# Following a nanobody through swaps at a winged helix-turn-helix interface

The starting design was a 117-residue nanobody (VHH) lying against the helices and C-terminal tail of its target, a winged helix-turn-helix domain-containing protein from Burkholderiaceae. All structures and changes in binding were predicted, not measured.

Target: MNERKKSPRGASFPKEPVIRGGESTASIQMRMGRYYHALRQFWKSNGIDVQSTETTAQCERLAAILRLQGSRGLGSLEGRAAGGFVQLPTRISDLKEDGFDIASIPENKHGGDGLFHMRTARYVLISEPKRAAA

Starting nanobody: QVQLQESGGGLVEAGGSLRLSCLGSGLISSLLFTGWFRQAPGKEREFVASISVLGTLINYADSVKGRFTISRDNAKNTVYLQMSSLKPEDTAVYYCAGWRRGRYNVWGQGTQVTVSS

Predicted starting complex, target first:
């Protein structure tokens, strides 16, 4: 029996749209937009507020999101659209330099523009540095 | 480059309170974590508390939990350690430390705290 160690607490995690053949770009754009808005609200309800563009603050916020989402991680399209991470790969690199172990997994996903994007990244937190050691 | 300077140390009676300040000479908010460490005579330097740049991640050593509070004011470029219910065992030099490149590698010069019986 598997224990769910990374499940979000409180509010339900937003359901990512399933895109079917023949759906218009405009329809996909609208549904993805609603998903990204819900995702941002989910983070806010868990104490993660998207309000600062300062690099180090962005790193803390990114780490908090990755911690919250566990093995699901964070897609690059999600990070840009819902999280405001214009330079997400750079923030990931900054966290790695600070001792975070983060996996990058390729995926193909529809974005907020309603278009299909090949070879985008999904980031998963593997481990955090121990802050109690000198 | 951030340089750290502690202040607020001194002599205080057991049961008393003291607030330490850690002022940066560059933006202390450029450090993902800032912490307090202490070193008593003849002992190894030990962790006291840490706070993340946004204040959402705070950690305390078991020996100070419930008595000490770490906080920050980024507008004043300062991290604080409010110490209450002080014991003679809290006597030490207290150091402010900044986390950079995977470890605490920015250190202040320290401030002496002496708790008398």
């Amino acid at each position: 029996m598997n224990e769910r160690k990374k499940s979000p607490r409180g509010a339900s995690f937003p359901k990512e749209p399933v895109i079917r053949g023949g759906e218009s770009t405009a329809s996909i754009q609208m549904r993805m937009g609603r998903y990204y808005h819900a995702l941002r609200q989910f983070w806010k309800s868990n104490g993660i507020d998207v309000q600062s563009t300062e690099t180090t603050a962005q790193c803390e916020r990114l780490a908090a999101i990755l911690r919250l989402q566990g093995s699901r991680g964070l897609g690059s399209l999600e990070g840009r659209a819902a999280g405001g991470f214009v330079q997400l790969p750079t923030r990931i690199s900054d966290l790695k330099e600070d001792g975070f172990d983060i996996a990058s997994i390729p995926e193909n996903k529809h974005g907020g523009d309603g278009l299909f994007h090949m070879r985008t990244a999904r980031y998963v937190l593997i481990s955090e540095p121990k802050r109690a050691a000198a | 480059q951030v340089q750290l300077q502690e202040s607020g140390g001194g002599l205080v009676e057991a049961g008393g309170s003291l607030r330490l300040s850690c002022l940066g000479s560059g933006l202390i908010s450029s450090l993902l974590f800032t912490g307090w460490f202490r070193q008593a005579p003849g002992k190894e330097r030990e962790f006291v508390a840490s706070i993340s740049v946004l204040g959402t991640l705070i950690n305390y050593a078991d020996s100070v939990k419930g008595r000490f509070t770490i906080s920050r004011d980024n507008a004043k470029n300062t991290v604080y350690l409010q110490m209450s219910s002080l014991k003679p065992e809290d006597t030490a030099v207290y150091y402010c430390a900044g986390w950079r490149r995977g470890r605490y590698n920015v250190w202040g010069q320290g401030t002496q705290v002496t708790v008398s019986s």

Numbering runs sequentially along each chain, without an antibody scheme. In the binder's first loop, CDR1, Leu32 rested against target Thr56, Glu60, Asp98 and Phe100. CDR2 hydrogen-bonded to target Glu60, on a helix, while CDR3 engaged target Glu97 and Asp98. In the tail, target Arg131 met binder Phe33, Ser50, Trp99 and Tyr104, and target Ala132 to Ala134 lay against framework aromatics.

Each trial altered the best design so far, called the reference, and was compared with it. All swaps were in the binder.

## 1. T56I

T56I gave a better predicted binder. In CDR2, Thr56 had hydrogen-bonded to target Glu60 through side chain and backbone. Isoleucine packed against that glutamate instead, and binder Leu54 gained contact with target Val50. Nonpolar bulk apparently served better than a hydroxyl here, perhaps by covering the glutamate's carbon stem. The swap was kept.

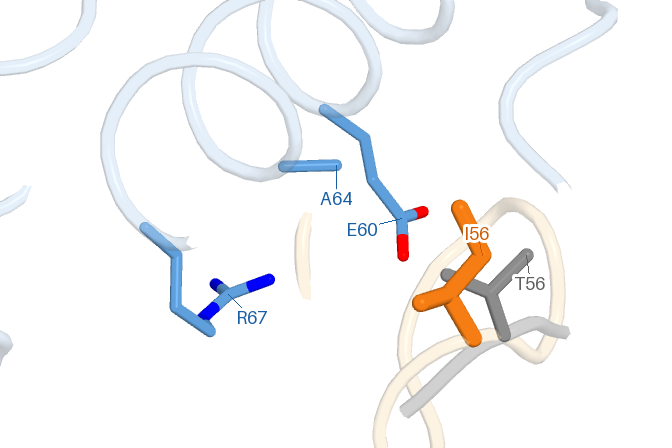
T56I beside target Glu60, Ala64 and Arg67, with the old side chain gray, the new one orange and target residues blue. Dashes in these pictures mark polar contacts in a single prediction; the text goes by what most predictions agree on, which may be fewer bonds.

## 2. S50F+Y104W

For the S50F+Y104W variant, predicted binding improved. In CDR2, Phe50 replaced serine's hydrogen bond to target Arg131 with packing. In CDR3, Trp104 preserved tyrosine's contact with that arginine and the bond to its backbone, although binder Leu57 lost its packing there. Broad aromatic faces suit arginine's flat, charged group, which may explain the gain, but neither swap was isolated. Both were carried forward.

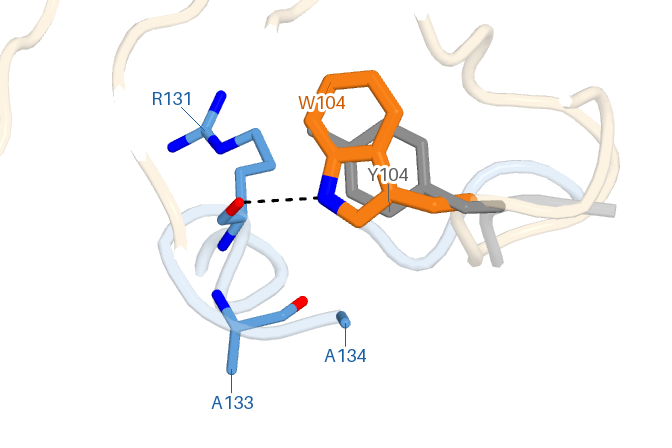
Y104W with target Arg131, Ala133 and Ala134.

## 3. W104G

With W104G applied, predicted binding was sharply reduced. Binder Trp104 had lain against target Arg131 and bonded to its backbone, and glycine has no side chain for either job. The variant could not be placed reliably, so its contacts were unknown, but the ring appeared important. The reference stayed.

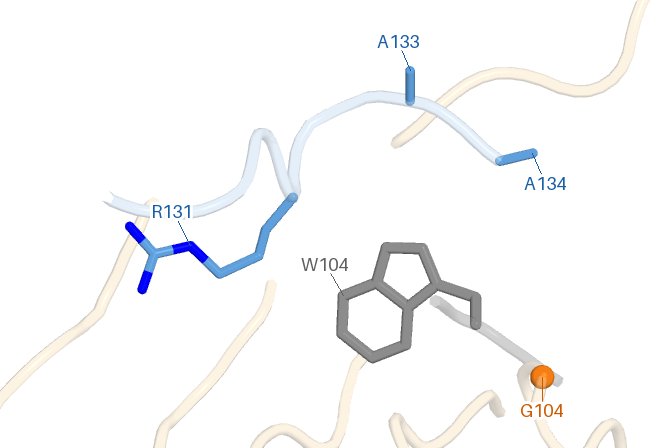
W104G laid onto the earlier design's pose, with target Arg131, Ala133 and Ala134.

## 4. F33P+I56R

F33P+I56R made a far worse predicted binder, with a different pose. Binder Phe33 had touched target Phe100 and Arg131, whereas proline only grazed target Ile126. Binder Ile56 had contacted target Glu60 and Ala64, whereas arginine found no lasting partner. Either loss of packing, or proline's constraint on CDR1, could have been responsible. Neither swap was kept.

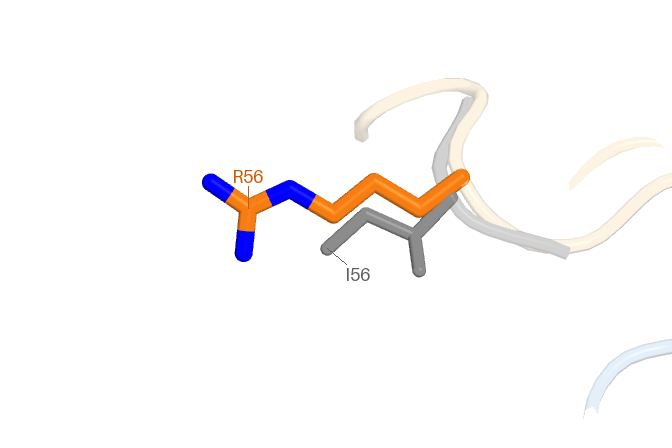
I56R with the old binder laid onto the new pose and no target residue near enough to draw.

## 5. L32F+G102R

For L32F+G102R, modelled binding deteriorated greatly. Binder Phe32 retained most of leucine's neighbors but exchanged target Asp98 for Leu95. In CDR3, Gly102 had made backbone hydrogen bonds to target Glu97 and Asp98. Arginine instead bonded to the backbone of target Lys96 and touched Gly99. Binder Ser30 also lost its bond to target Thr56. Glycine's flexibility may have helped CDR3 fit, though the swaps' effects could not be separated. Both were dropped.

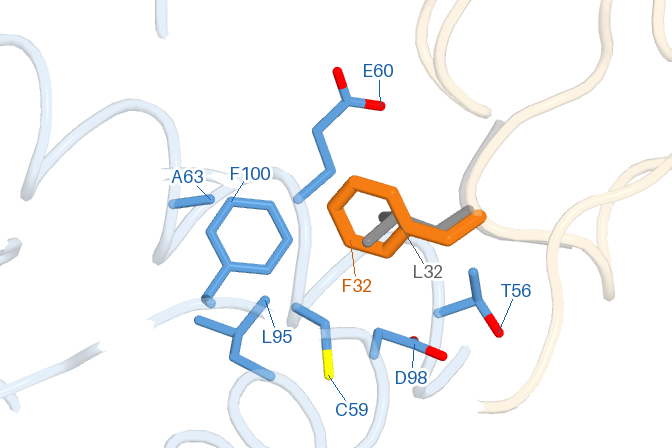
L32F among target Thr56, Cys59, Glu60, Leu95, Asp98 and Phe100.

## 6. S30T

With S30T applied, predicted binding was roughly maintained. In CDR1, the Ser30 backbone had hydrogen-bonded to target Thr56, which the new threonine merely brushed. That bond therefore seemed to contribute little. The reference kept serine.

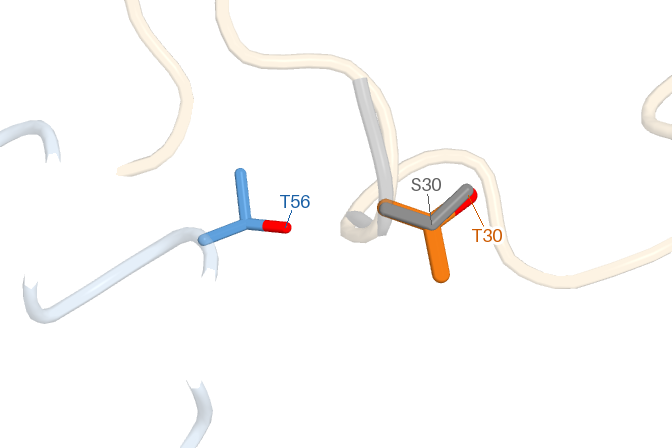
S30T beside target Thr56.

## 7. L32F+L57E

L32F+L57E brought essentially no change in predicted binding. Binder Phe32 again traded target Asp98 for Leu95. In CDR2, Leu57 had made only glancing contacts, while glutamate formed salt bridges with target Arg67 and Arg131 but approached the like-charged Glu128. Elsewhere, binder Phe33 lost target Phe100, binder Trp107 lost target Ala134, and binder Ile56 lost its bond to target Glu60. Gains and losses may have cancelled, and the reference stood.

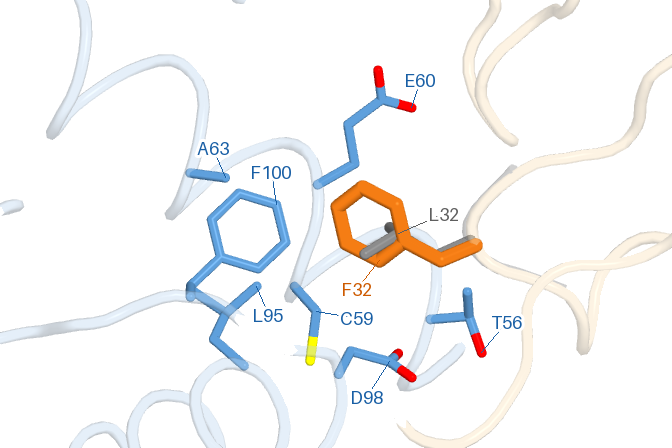
L32F with target Thr56, Cys59, Glu60, Ala63, Leu95, Asp98 and Phe100.

## 8. F33L+L54F

For the F33L+L54F variant, computed binding fell steeply. Binder Phe33 had contacted target Phe100 and Arg131, while binder Leu54 had rested on target Val50, Ala57 and Glu60 and bonded to the last through its backbone. No dependable pose emerged, so contacts could not show whether removing one ring or adding the other mattered more. The pair was discarded.

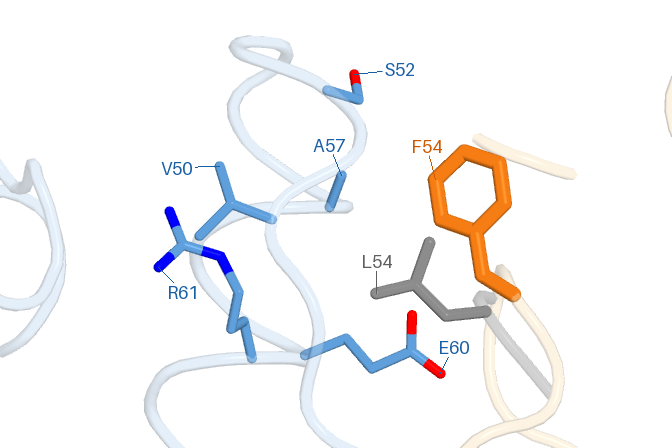
L54F with target Val50, Ser52, Ala57, Glu60 and Arg61.

## 9. L31F+S52G

With L31F+S52G applied, predicted binding was enhanced. Binder position 31 only skimmed target Thr56 before and after. In CDR2, Gly52 gave up serine's hydrogen bond and packing with target Glu60, but binder Leu57 gained both packing and a backbone bond there. Binder Val53 shifted its packing from target Glu60 to Ala57, while CDR1 lost the Ser30 bond and Leu32's contact with target Phe100.

Glycine may have let the CDR2 backbone settle around the glutamate, whose carboxylate readily accepts hydrogen bonds from backbone amides. A contribution from Phe31 could not be excluded. Both swaps entered the reference.

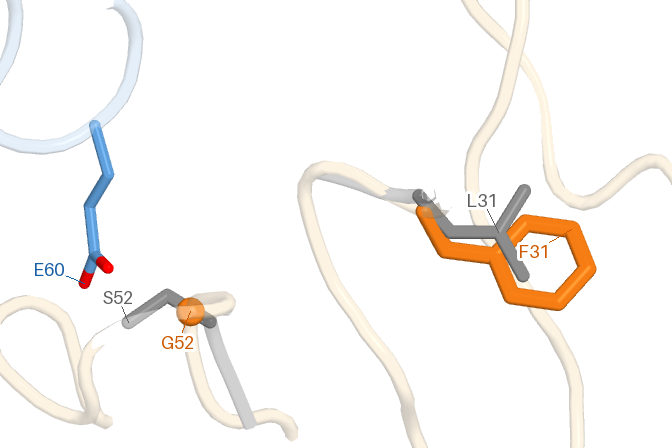
S52G and L31F with target Glu60.

## 10. L32P+F33Y

L32P+F33Y produced a much worse predicted binder. Binder Leu32 had reached target Thr56, Cys59, Glu60 and Asp98, but proline reached only Thr56. Binder Tyr33 held target Arg131 but lost Phe100, and the hydrogen bond from binder Trp99 moved from the backbone of target Asp98 to its side chain. Thinner CDR1 packing was a plausible cause, and neither swap was retained.

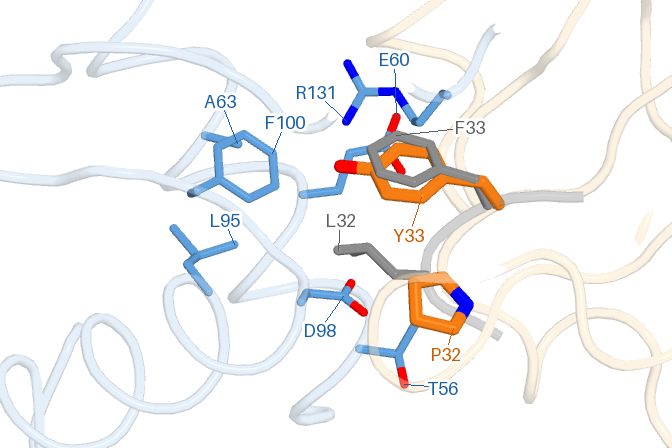
L32P and F33Y with target Thr56, Glu60, Asp98, Phe100 and Arg131.

## 11. F50S+V53L

For F50S+V53L, predicted binding weakened. Restoring binder Ser50 exchanged ring packing on target Arg131 for the original hydrogen bond. Binder Leu53, like valine, touched target Thr56 and Ala57 and bonded to Glu60 through its backbone. Together with trial 2, this suggested a preference for phenylalanine at position 50, although the larger Leu53 may also have carried a cost. The reference was unchanged.

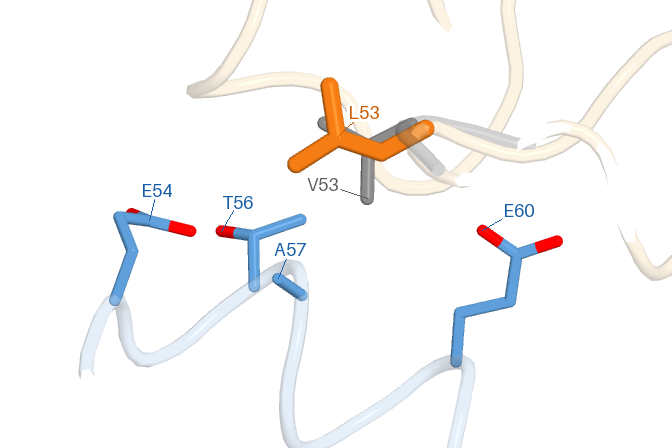
V53L with target Glu54, Thr56, Ala57 and Glu60.

## 12. F31I+G52A

With F31I+G52A applied, modelled binding was reduced. Binder position 31 remained at the fringe of target Thr56. Binder Ala52 pressed on target Glu60, which glycine had hardly reached, and binder Leu32 lost target Cys59. Binder Ser29 and Leu54 gained contacts, so added contact alone was no guide. Even a methyl may have disturbed the fit around the glutamate, though Ile31 was not ruled out. Both swaps were set aside.

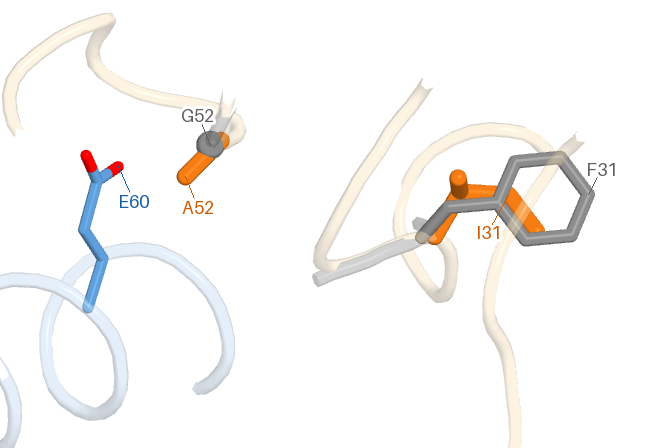
G52A and F31I with target Glu60.

## 13. L32T

L32T yielded a far worse predicted binder. Threonine hydrogen-bonded to target Asp98 but gave up leucine's packing against it and against target Thr56, Cys59 and Glu60. Binder Trp99 also stopped packing against that aspartate. This lone swap suggested that a new polar bond could not replace a nonpolar side chain long enough to span the helices. Leucine stayed.

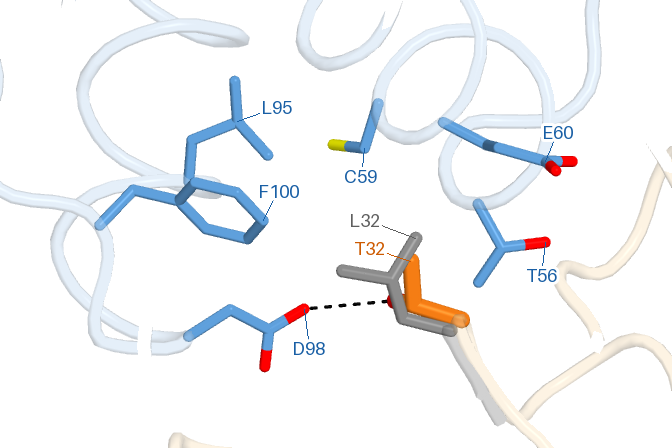
L32T among target Thr56, Cys59, Glu60, Leu95, Asp98 and Phe100.

## 14. L32F+V53L

For the L32F+V53L variant, predicted binding deteriorated severely. Binder Phe32 once more touched target Leu95 in place of Asp98, and binder Leu53 kept valine's partners. CDR2 gained some packing, but binder Trp104 no longer lay against target Arg131. Enlarging two side chains on the same target helix may have shifted the binder, although neither could be blamed alone. The reference remained.

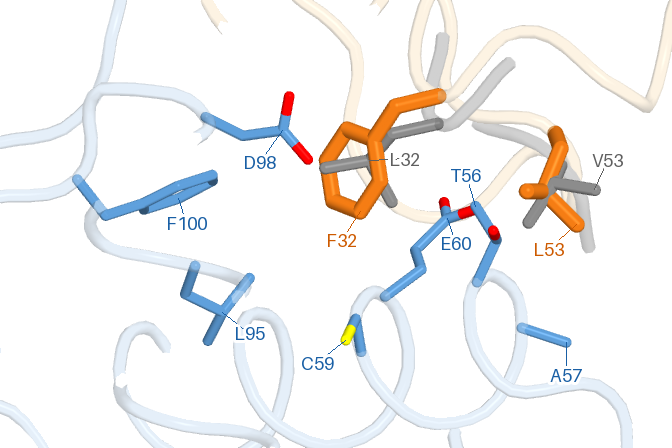
L32F and V53L with target Thr56, Ala57, Cys59, Glu60, Leu95 and Asp98.

## 15. G52R+G102R

With G52R+G102R applied, expected binding was greatly reduced. Binder Gly52 had sat near target Glu60, and the backbone of binder Gly102 had bonded to target Asp98. Arginines would complement those acids in charge, but they also add bulk and restrict the backbone. Poor fit was only a conjecture, since the variant's placement was uncertain. Both glycines were kept.

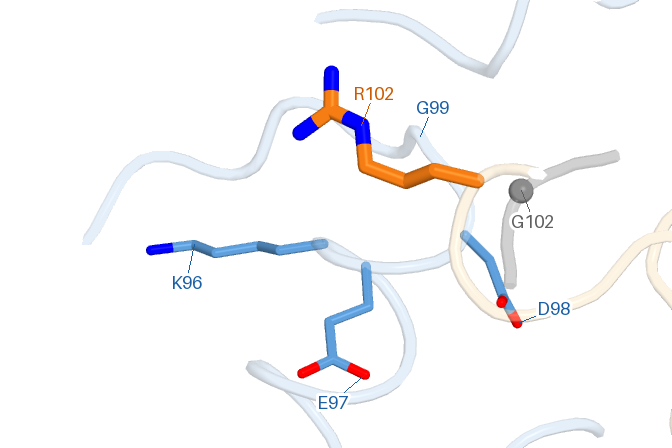
G102R with target Lys96, Glu97, Asp98 and Gly99.

## 16. F33Y+W99Y

F33Y+W99Y gave a much poorer predicted binder. Binder Tyr33 lost phenylalanine's packing on target Phe100 and Arg131. In CDR3, Tyr99 preserved tryptophan's contacts with target Asp98 and Pro129 but not Arg131. Binder Trp104 also lost its packing on that arginine, while binder Phe47 and Tyr60 gained contacts with it. Disrupting the arginine's aromatic surroundings probably outweighed those gains. Neither swap was adopted.

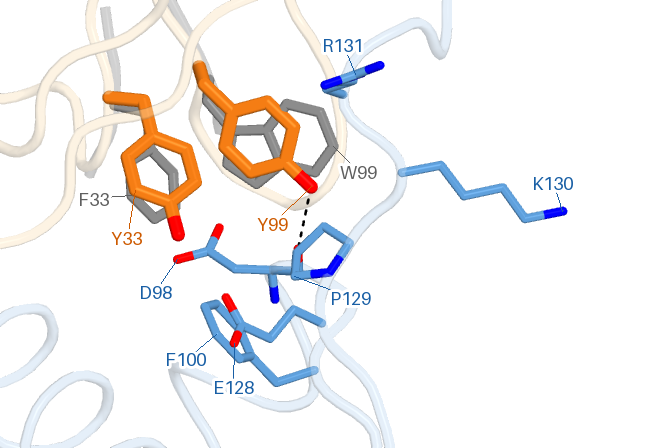
W99Y and F33Y with target Asp98, Phe100, Glu128, Pro129, Lys130 and Arg131.

## The final design

The best design was the reference from trial 9, carrying L31F+S50F+S52G+T56I+Y104W. It was predicted to bind far better than the start, with a confidently modelled interface.

Final nanobody: QVQLQESGGGLVEAGGSLRLSCLGSGLISSFLFTGWFRQAPGKEREFVAFIGVLGILINYADSVKGRFTISRDNAKNTVYLQMSSLKPEDTAVYYCAGWRRGRWNVWGQGTQVTVSS

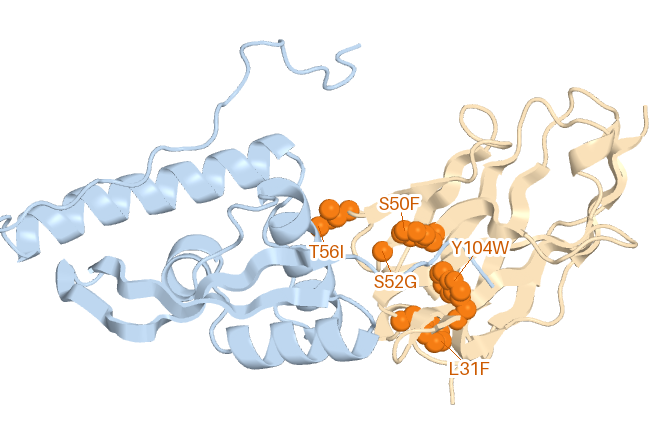
The final complex, with the target pale blue, the binder pale orange and side chains that differ from the start as orange spheres.

## What this target wants from a binder

Around target Arg131, the predictions favored aromatic rings: binder Phe33, Phe50, Trp99 and Trp104. The evidence was most direct at position 104. Framework Phe37, Phe47 and Trp107 covered the target's terminal alanines but were never varied.

Around target Glu60, they favored backbone hydrogen bonds from binder residues 53 to 57, with nonpolar Ile56 and, on evidence from paired swaps, tiny Gly52 and compact Val53. Between the target's helices they favored binder Leu32, while binder Trp99, Arg101 and Gly102 hydrogen-bonded to target Asp98. Binder position 30 tolerated threonine, and contacts gave Phe31 no clear role.

The predictions argued most clearly against stripping the ring from binder position 104 or putting a short polar residue at 32. Less certainly, because these came in pairs, they disfavored proline in CDR1, replacing Phe33 or Trp99, enlarging Val53 or Leu54, and arginine at 52, 56 or 102. Phenylalanine at 32 never featured in an improvement. Overall, they favored close packing and backbone fit over extra side-chain hydrogen bonds or charges.